Mutational analysis of a minibinder against a Solitalea DUF3347 domain-containing protein

The target was a DUF3347 domain-containing protein from Solitalea.

Target sequence: MKIKFYIATALVAGVLAACNGQSKKAEAHDHSSHEGHDHEAEAAQTSTANPVLNNEALNNVYAHYIHLKNNLVASNEAEAKTAAQAVKTALDALKDPEATKAAETSASAADLKTLRASFDALTKQVERLIKKTGVKSGEIYVEFCPMANNDKGGYWLSNNKEIQNPYYGDQMMKCGSVKETLKQ

Starting sequence of the 68-residue binder: QSALEEFFQFAEDMASYMRYKVREARREIRRSGSRRVARRTIRELMRTYRRHMRKLRRKFRKALRELQ

All structures and effects on binding were predicted computationally rather than measured.

In trial 1, binding with the binder mutation Ala11→Gly was predicted to hold. Ala11, in the first helix, had only grazed target Leu11, and glycine grazed target Val15 instead. The pose shifted and binder Tyr49 came to rest against target Leu11. The methyl group appeared dispensable, but the parent sequence was retained.

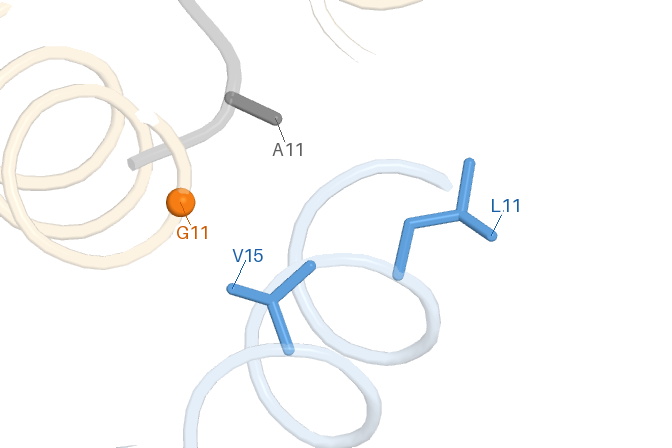
Ala11→Gly with target Leu11 and Val15, showing the old side chain in gray, the new in orange and target residues in blue. The close-ups each come from a single predicted structure, whose polar contacts are dashed; the discussion ignores those that don't recur across predictions.

In trial 2, the variant with Arg19→Glu and Leu64→Ile was probably as good a binder as the parent sequence. Position 19, in the first helix, lost its packing against target Cys19, while position 64, in the second, made no steady contact in either form. New packing of binder Ser16 on target Met172 and binder Tyr17 on target Tyr168 may have offset the loss. Neither mutation was kept.

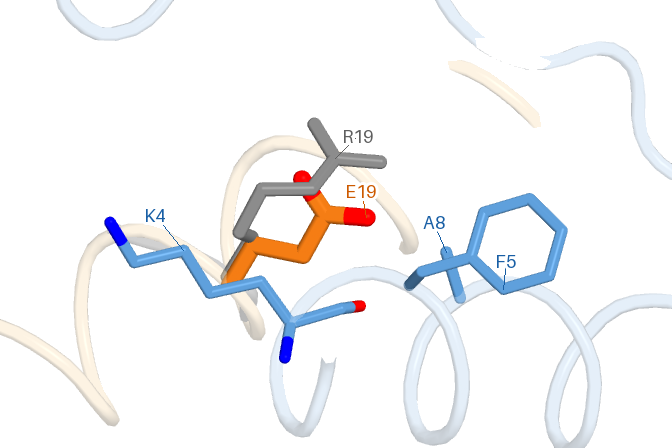
Arg19→Glu with target Lys4, Phe5 and Ala8, the old binder overlaid on the new pose.

In trial 3, the prediction for Met14→Phe was unchanged binding. The first-helix methionine had brushed target Val12 and Met147, and phenylalanine brushed only Met147. The ring evidently found little to pack against, and methionine was retained.

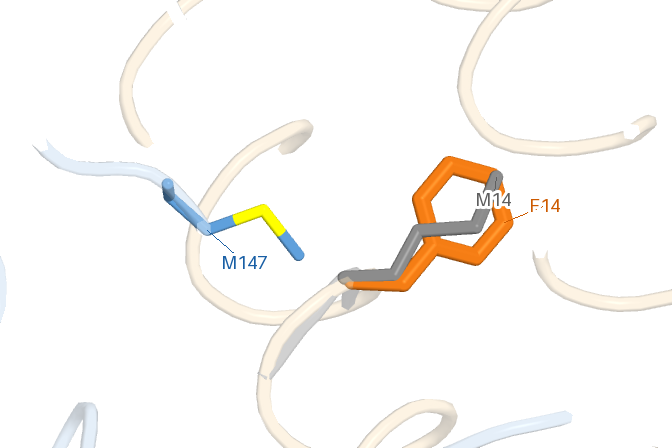
Met14→Phe with target Met147, the old binder overlaid on the new pose.

Trial 4 combined Arg51→Lys and Met53→Ile in the second helix, with no predicted change in binding. Lysine, also positively charged, preserved the salt bridge to target Asp151, whereas isoleucine lost the methionine's faint contacts with target Ala8 and Val12. In the shifted pose, binder Asp13 packed against target Met147 and binder Arg23 hydrogen-bonded to target Gln171. The parent sequence stood.

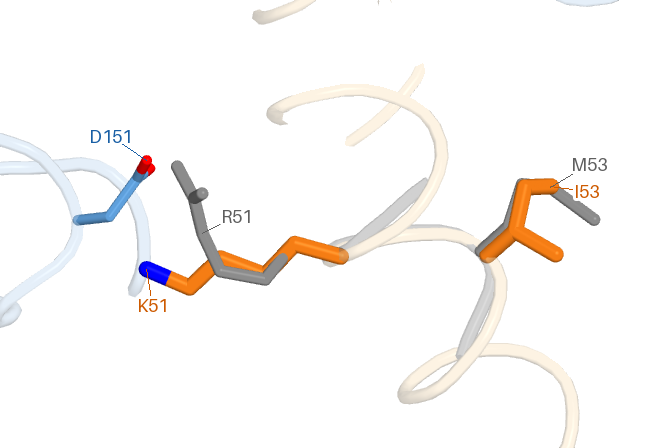
Arg51→Lys and Met53→Ile with target Asp151, the old binder overlaid on the new pose.

In trial 5, the variant carrying Tyr17→Trp, Tyr20→Glu and Arg51→Gln was predicted to bind the target more weakly than the parent sequence. Binder Tyr17 had packed against target Met147, Asp151 and Met172 and hydrogen-bonded to Asp151. Binder Tyr20 had lain against target Tyr168, Gln171 and Met172, and binder Arg51 had paired with target Asp151. The variant could not be placed reliably, so its contacts were unknown. Losing a hydroxyl, an aromatic surface and a positive charge together plausibly undermined the site, but no single mutation could be blamed. All were discarded.

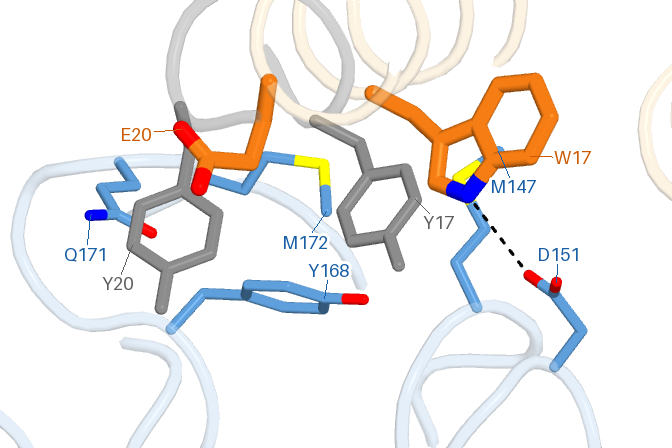
Tyr17→Trp and Tyr20→Glu with target Met147, Asp151, Tyr168, Gln171 and Met172.

In trial 6, modelled binding held with Arg57→Gln. Neither side chain engaged the target steadily from this second-helix position, which probably explained why the charge was dispensable. The mutation was not kept.

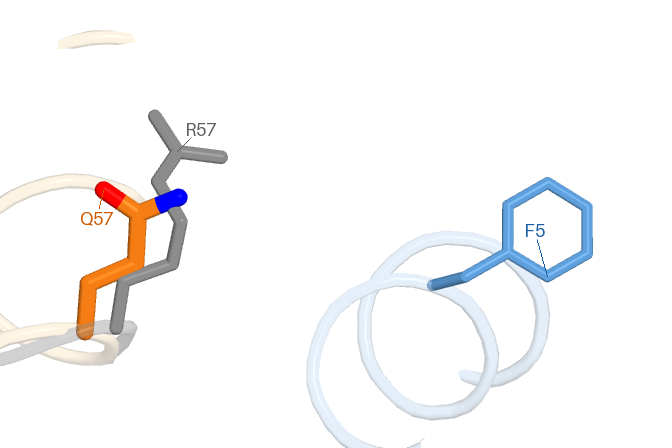
Arg57→Gln with target Phe5.

In trial 7, the variant with Ala11→Gly, Asp13→Trp and Arg50→Glu was probably a stronger binder than the parent sequence. Asp13, in the first helix, had packed against target Pro146 and Cys175 and hydrogen-bonded to the backbone of target Gly176. Tryptophan spread across target Pro146, Met147, Cys175 and Gly176 and hydrogen-bonded to the backbone of target Lys174. A broad indole ring with an NH donor would suit these loops, which offer nonpolar surface beside backbone carbonyls. Binder Gly11 and Glu50 made no steady contact, making tryptophan the likeliest contributor, although this trial did not isolate it.

As the pose shifted, binder Ser16, Tyr17 and Arg23 gained contacts with target Met172, Tyr168 and Gln171, respectively. Binder Gln9 left target Gly176 and Ser177, and binder Phe10 left target Pro146. This variant became the parent sequence.

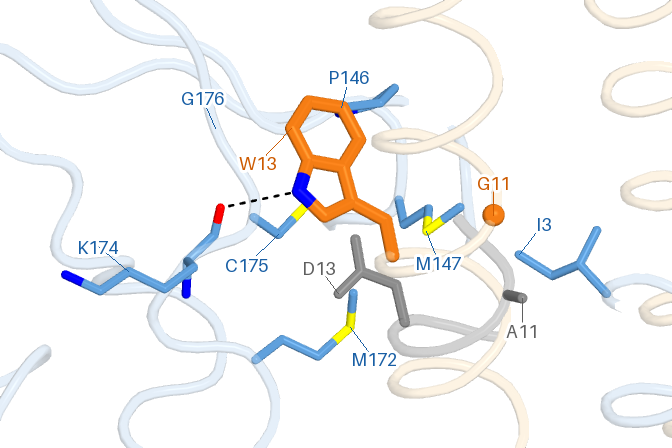
Asp13→Trp and Ala11→Gly with target Pro146, Met147, Lys174, Cys175 and Gly176.

In trial 8, the prediction for Ala15→Gln with Tyr20→Leu, both in the first helix, was increased binding. Ala15 had no steady contact in the parent sequence, and glutamine only skimmed target Gly14. Leucine kept the tyrosine's packing against target Tyr168 but not against Gln171, and binder Arg23 lost its hydrogen bond to target Gln171. These contacts did not explain the gain, although a compact hydrophobic residue may have let the helix settle more favorably. Both mutations were carried forward.

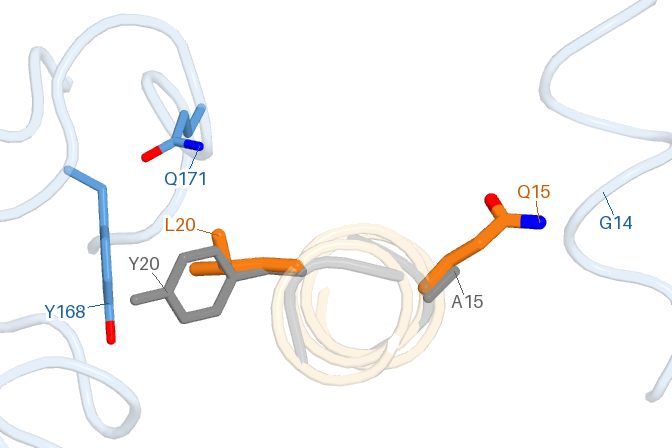
Tyr20→Leu and Ala15→Gln with target Gly14, Tyr168 and Gln171, the old binder overlaid on the new pose.

Trial 9 tested the reversion Trp13→Asp, which gave a worse predicted binder. Aspartate still touched target Met147 and Cys175 but lost the packing against target Pro146, Lys174 and Gly176 and the hydrogen bond to the Lys174 backbone. Binder Leu20 gained contact with target Met172, evidently without compensating. This single mutation isolated the value of tryptophan, which was retained.

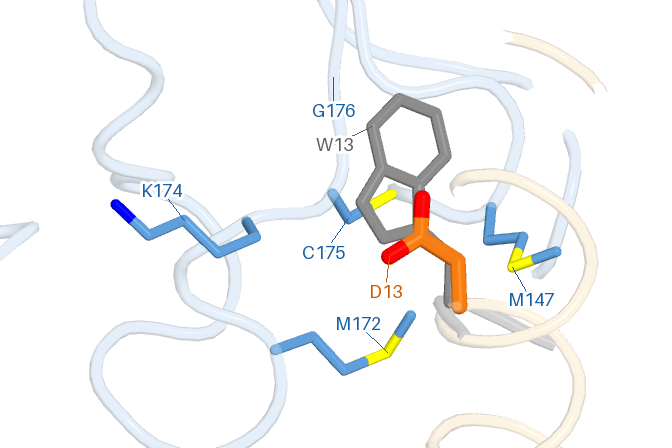
Trp13→Asp with target Met147, Lys174, Cys175 and Gly176, the old binder overlaid on the new pose.

In trial 10, the variant with Leu20→Trp and Leu67→Phe was predicted to be a far weaker binder than the parent sequence. Trp20 kept the contact with target Tyr168 and added packing and a hydrogen bond to target Gln171. However, the pose shifted, binder Phe10 and Trp13 both lost target Met147, and binder Tyr17 no longer packed against target Asp151. The bulky ring may have levered the helix away from more valuable contacts. Position 67, near the C-terminus, made no steady contact in either form, though an effect there could not be excluded. Both mutations were discarded.

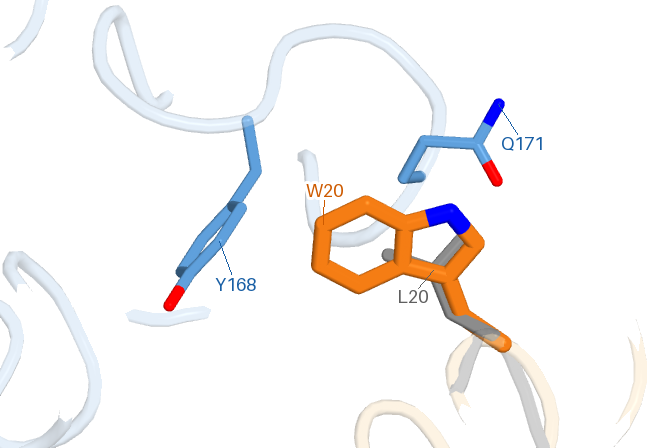
Leu20→Trp with target Tyr168 and Gln171, the old binder overlaid on the new pose.

In trial 11, predicted binding worsened with Lys21→Asn, Arg51→Ala and Leu67→Tyr. Binder Lys21, in the first helix, had hydrogen-bonded to target Asn150, and binder Arg51 had formed the salt bridge to target Asp151. Neither shorter replacement held a steady contact, nor did either residue at position 67. Loss of the polar links was the likely cause, although their contributions were not separated. The parent sequence stood.

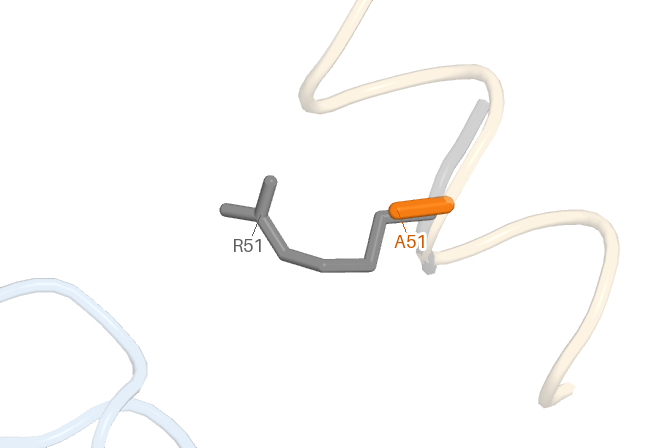
Arg51→Ala, with the old binder overlaid on the new pose and no target residue close enough to be drawn.

In trial 12, the His52→Asn variant was probably a stronger binder than the parent sequence. The second-helix histidine had packed against target Met147 and hydrogen-bonded to target Asp151. Asparagine kept the hydrogen bond and packed against Asp151 instead. Binder Tyr17 now hydrogen-bonded to target Asp151, binder Lys55 bonded to that residue's backbone, and binder Phe10 regained target Pro146. The smaller amide seemingly let neighboring donors gather around the aspartate. The mutation was carried forward.

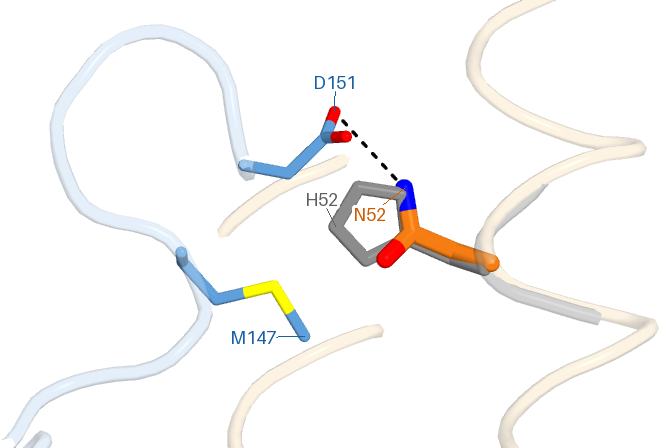
His52→Asn with target Met147 and Asp151, the old binder overlaid on the new pose.

In trial 13, the prediction for Arg19→Glu with Val22→Thr was unchanged binding. Binder position 19 now lacked steady contact with either charge. Nearby, the polar threonine gave up only the valine's marginal contacts with target Leu11 and Gly14, which apparently mattered little. Neither mutation was kept.

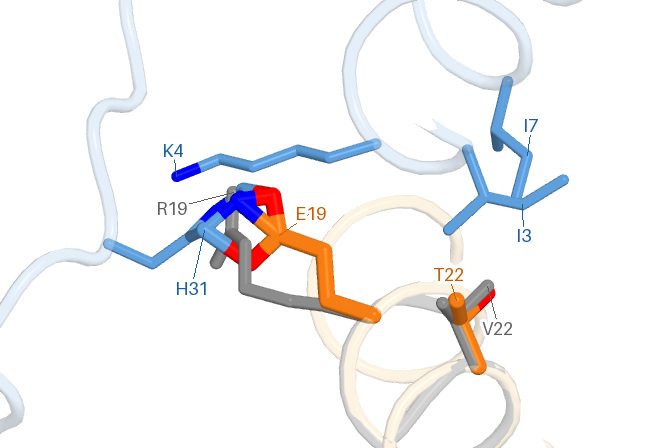
Val22→Thr and Arg19→Glu with target Ile3, Lys4, Ile7 and His31, the old binder overlaid on the new pose.

Trial 14 combined Met14→Phe, Arg19→Glu and Leu64→Ile, with no predicted change in binding. Phenylalanine exchanged the methionine's packing against target Ile7 for a light touch on target Met147, while binder positions 19 and 64 remained unengaged. The Ile7 contact therefore seemed expendable. The parent sequence was retained.

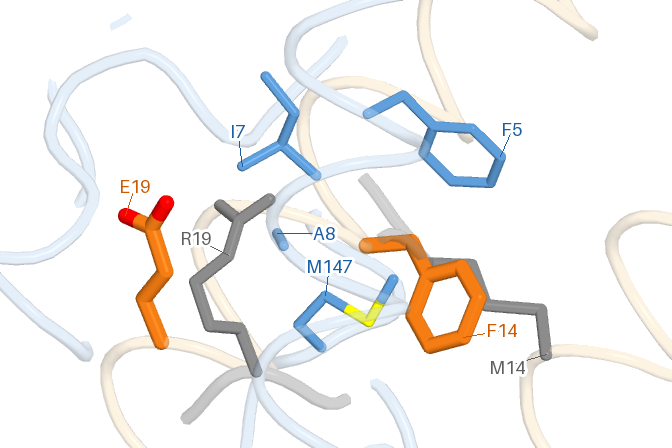
Met14→Phe and Arg19→Glu with target Phe5, Ile7, Ala8 and Met147.

In trial 15, the variant with Arg19→Glu and Arg58→Ala was predicted to bind as well as the parent sequence. Neither arginine, one in each helix, had a steady partner on the target, and neither replacement found one. The mutations were not kept.

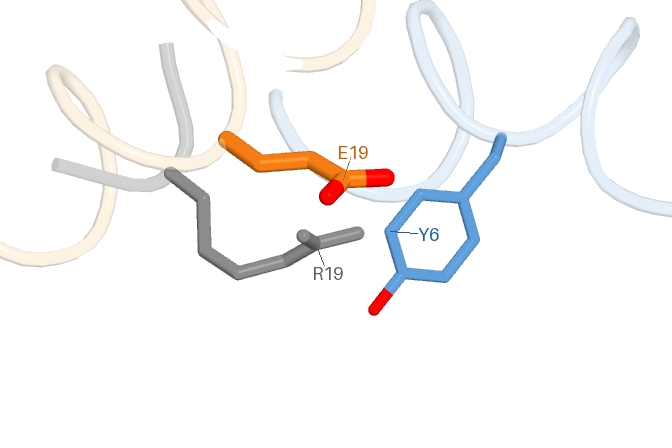
Arg19→Glu with target Tyr6.

In trial 16, computed binding held with Met14→Phe, Arg27→Glu and Arg36→Glu. Phenylalanine again traded target Ile7 for slight contact with target Met147, and binder Tyr17 slipped off target Tyr168. The charge reversals, one in each helix, involved no steady target contact, which probably explained their tolerance. The parent sequence stood.

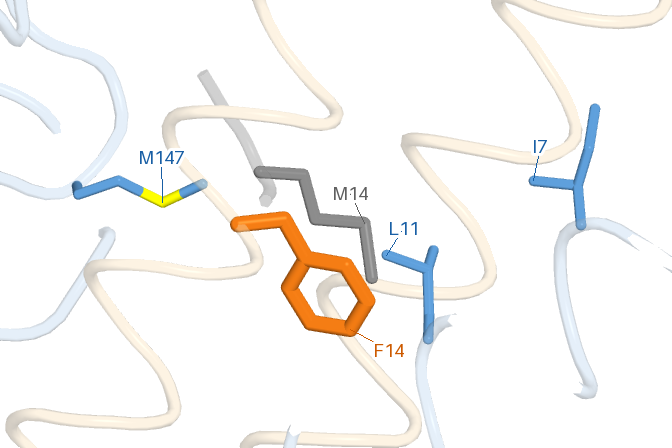
Met14→Phe with target Ile7, Leu11 and Met147.

The best design overall came from trial 12 and carried Ala11→Gly, Asp13→Trp, Ala15→Gln, Tyr20→Leu, Arg50→Glu and His52→Asn. It was predicted to bind far better than the starting design, with a confidently modelled interface.

Final sequence: QSALEEFFQFGEWMQSYMRLKVREARREIRRSGSRRVARRTIRELMRTYERNMRKLRRKFRKALRELQ

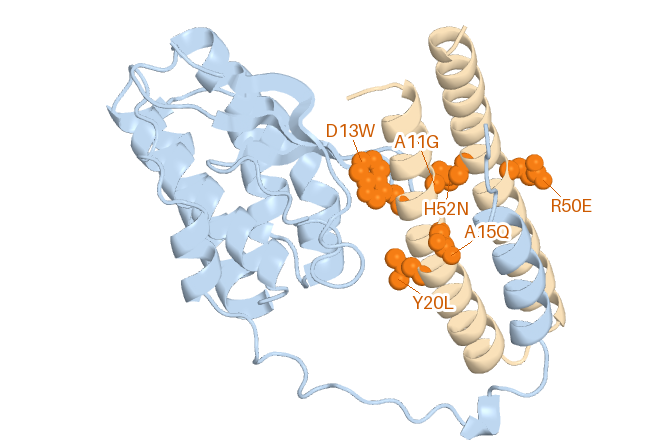
The whole final complex, with the target in pale blue, the binder in pale orange and side chains that differ from the start as orange spheres.

Overall, the predictions favored a binder that covered the target loops around Met147 and Cys175 with aromatic side chains and surrounded target Asp151 with polar partners. The best-supported choices were tryptophan at binder position 13, providing broad packing and a backbone hydrogen bond, and a small hydrogen-bonding amide at position 52. Binder Phe10 covered target Pro146 and Met147, and binder Tyr17 joined the nonpolar and polar patches through its ring and hydroxyl. A positive charge at binder position 51, either arginine or lysine, and lysines at 21 and 55 suited target Asn150 and Asp151, while a compact leucine at 20 suited target Tyr168. These assignments rested on modelled contacts or combined mutations. Contacts with the target's N-terminal helix appeared less demanding where tested, and binder positions 14, 19, 22, 27, 36, 57, 58 and 64 tolerated substitution.

The predictions argued against aspartate at binder position 13 and, less directly, against tryptophan or glutamate at 20, replacing Tyr17, or removing the positive side chains at 21 and 51. Added contacts at the edge of the site were not favored when packing on target Met147 and Asp151 was lost with them.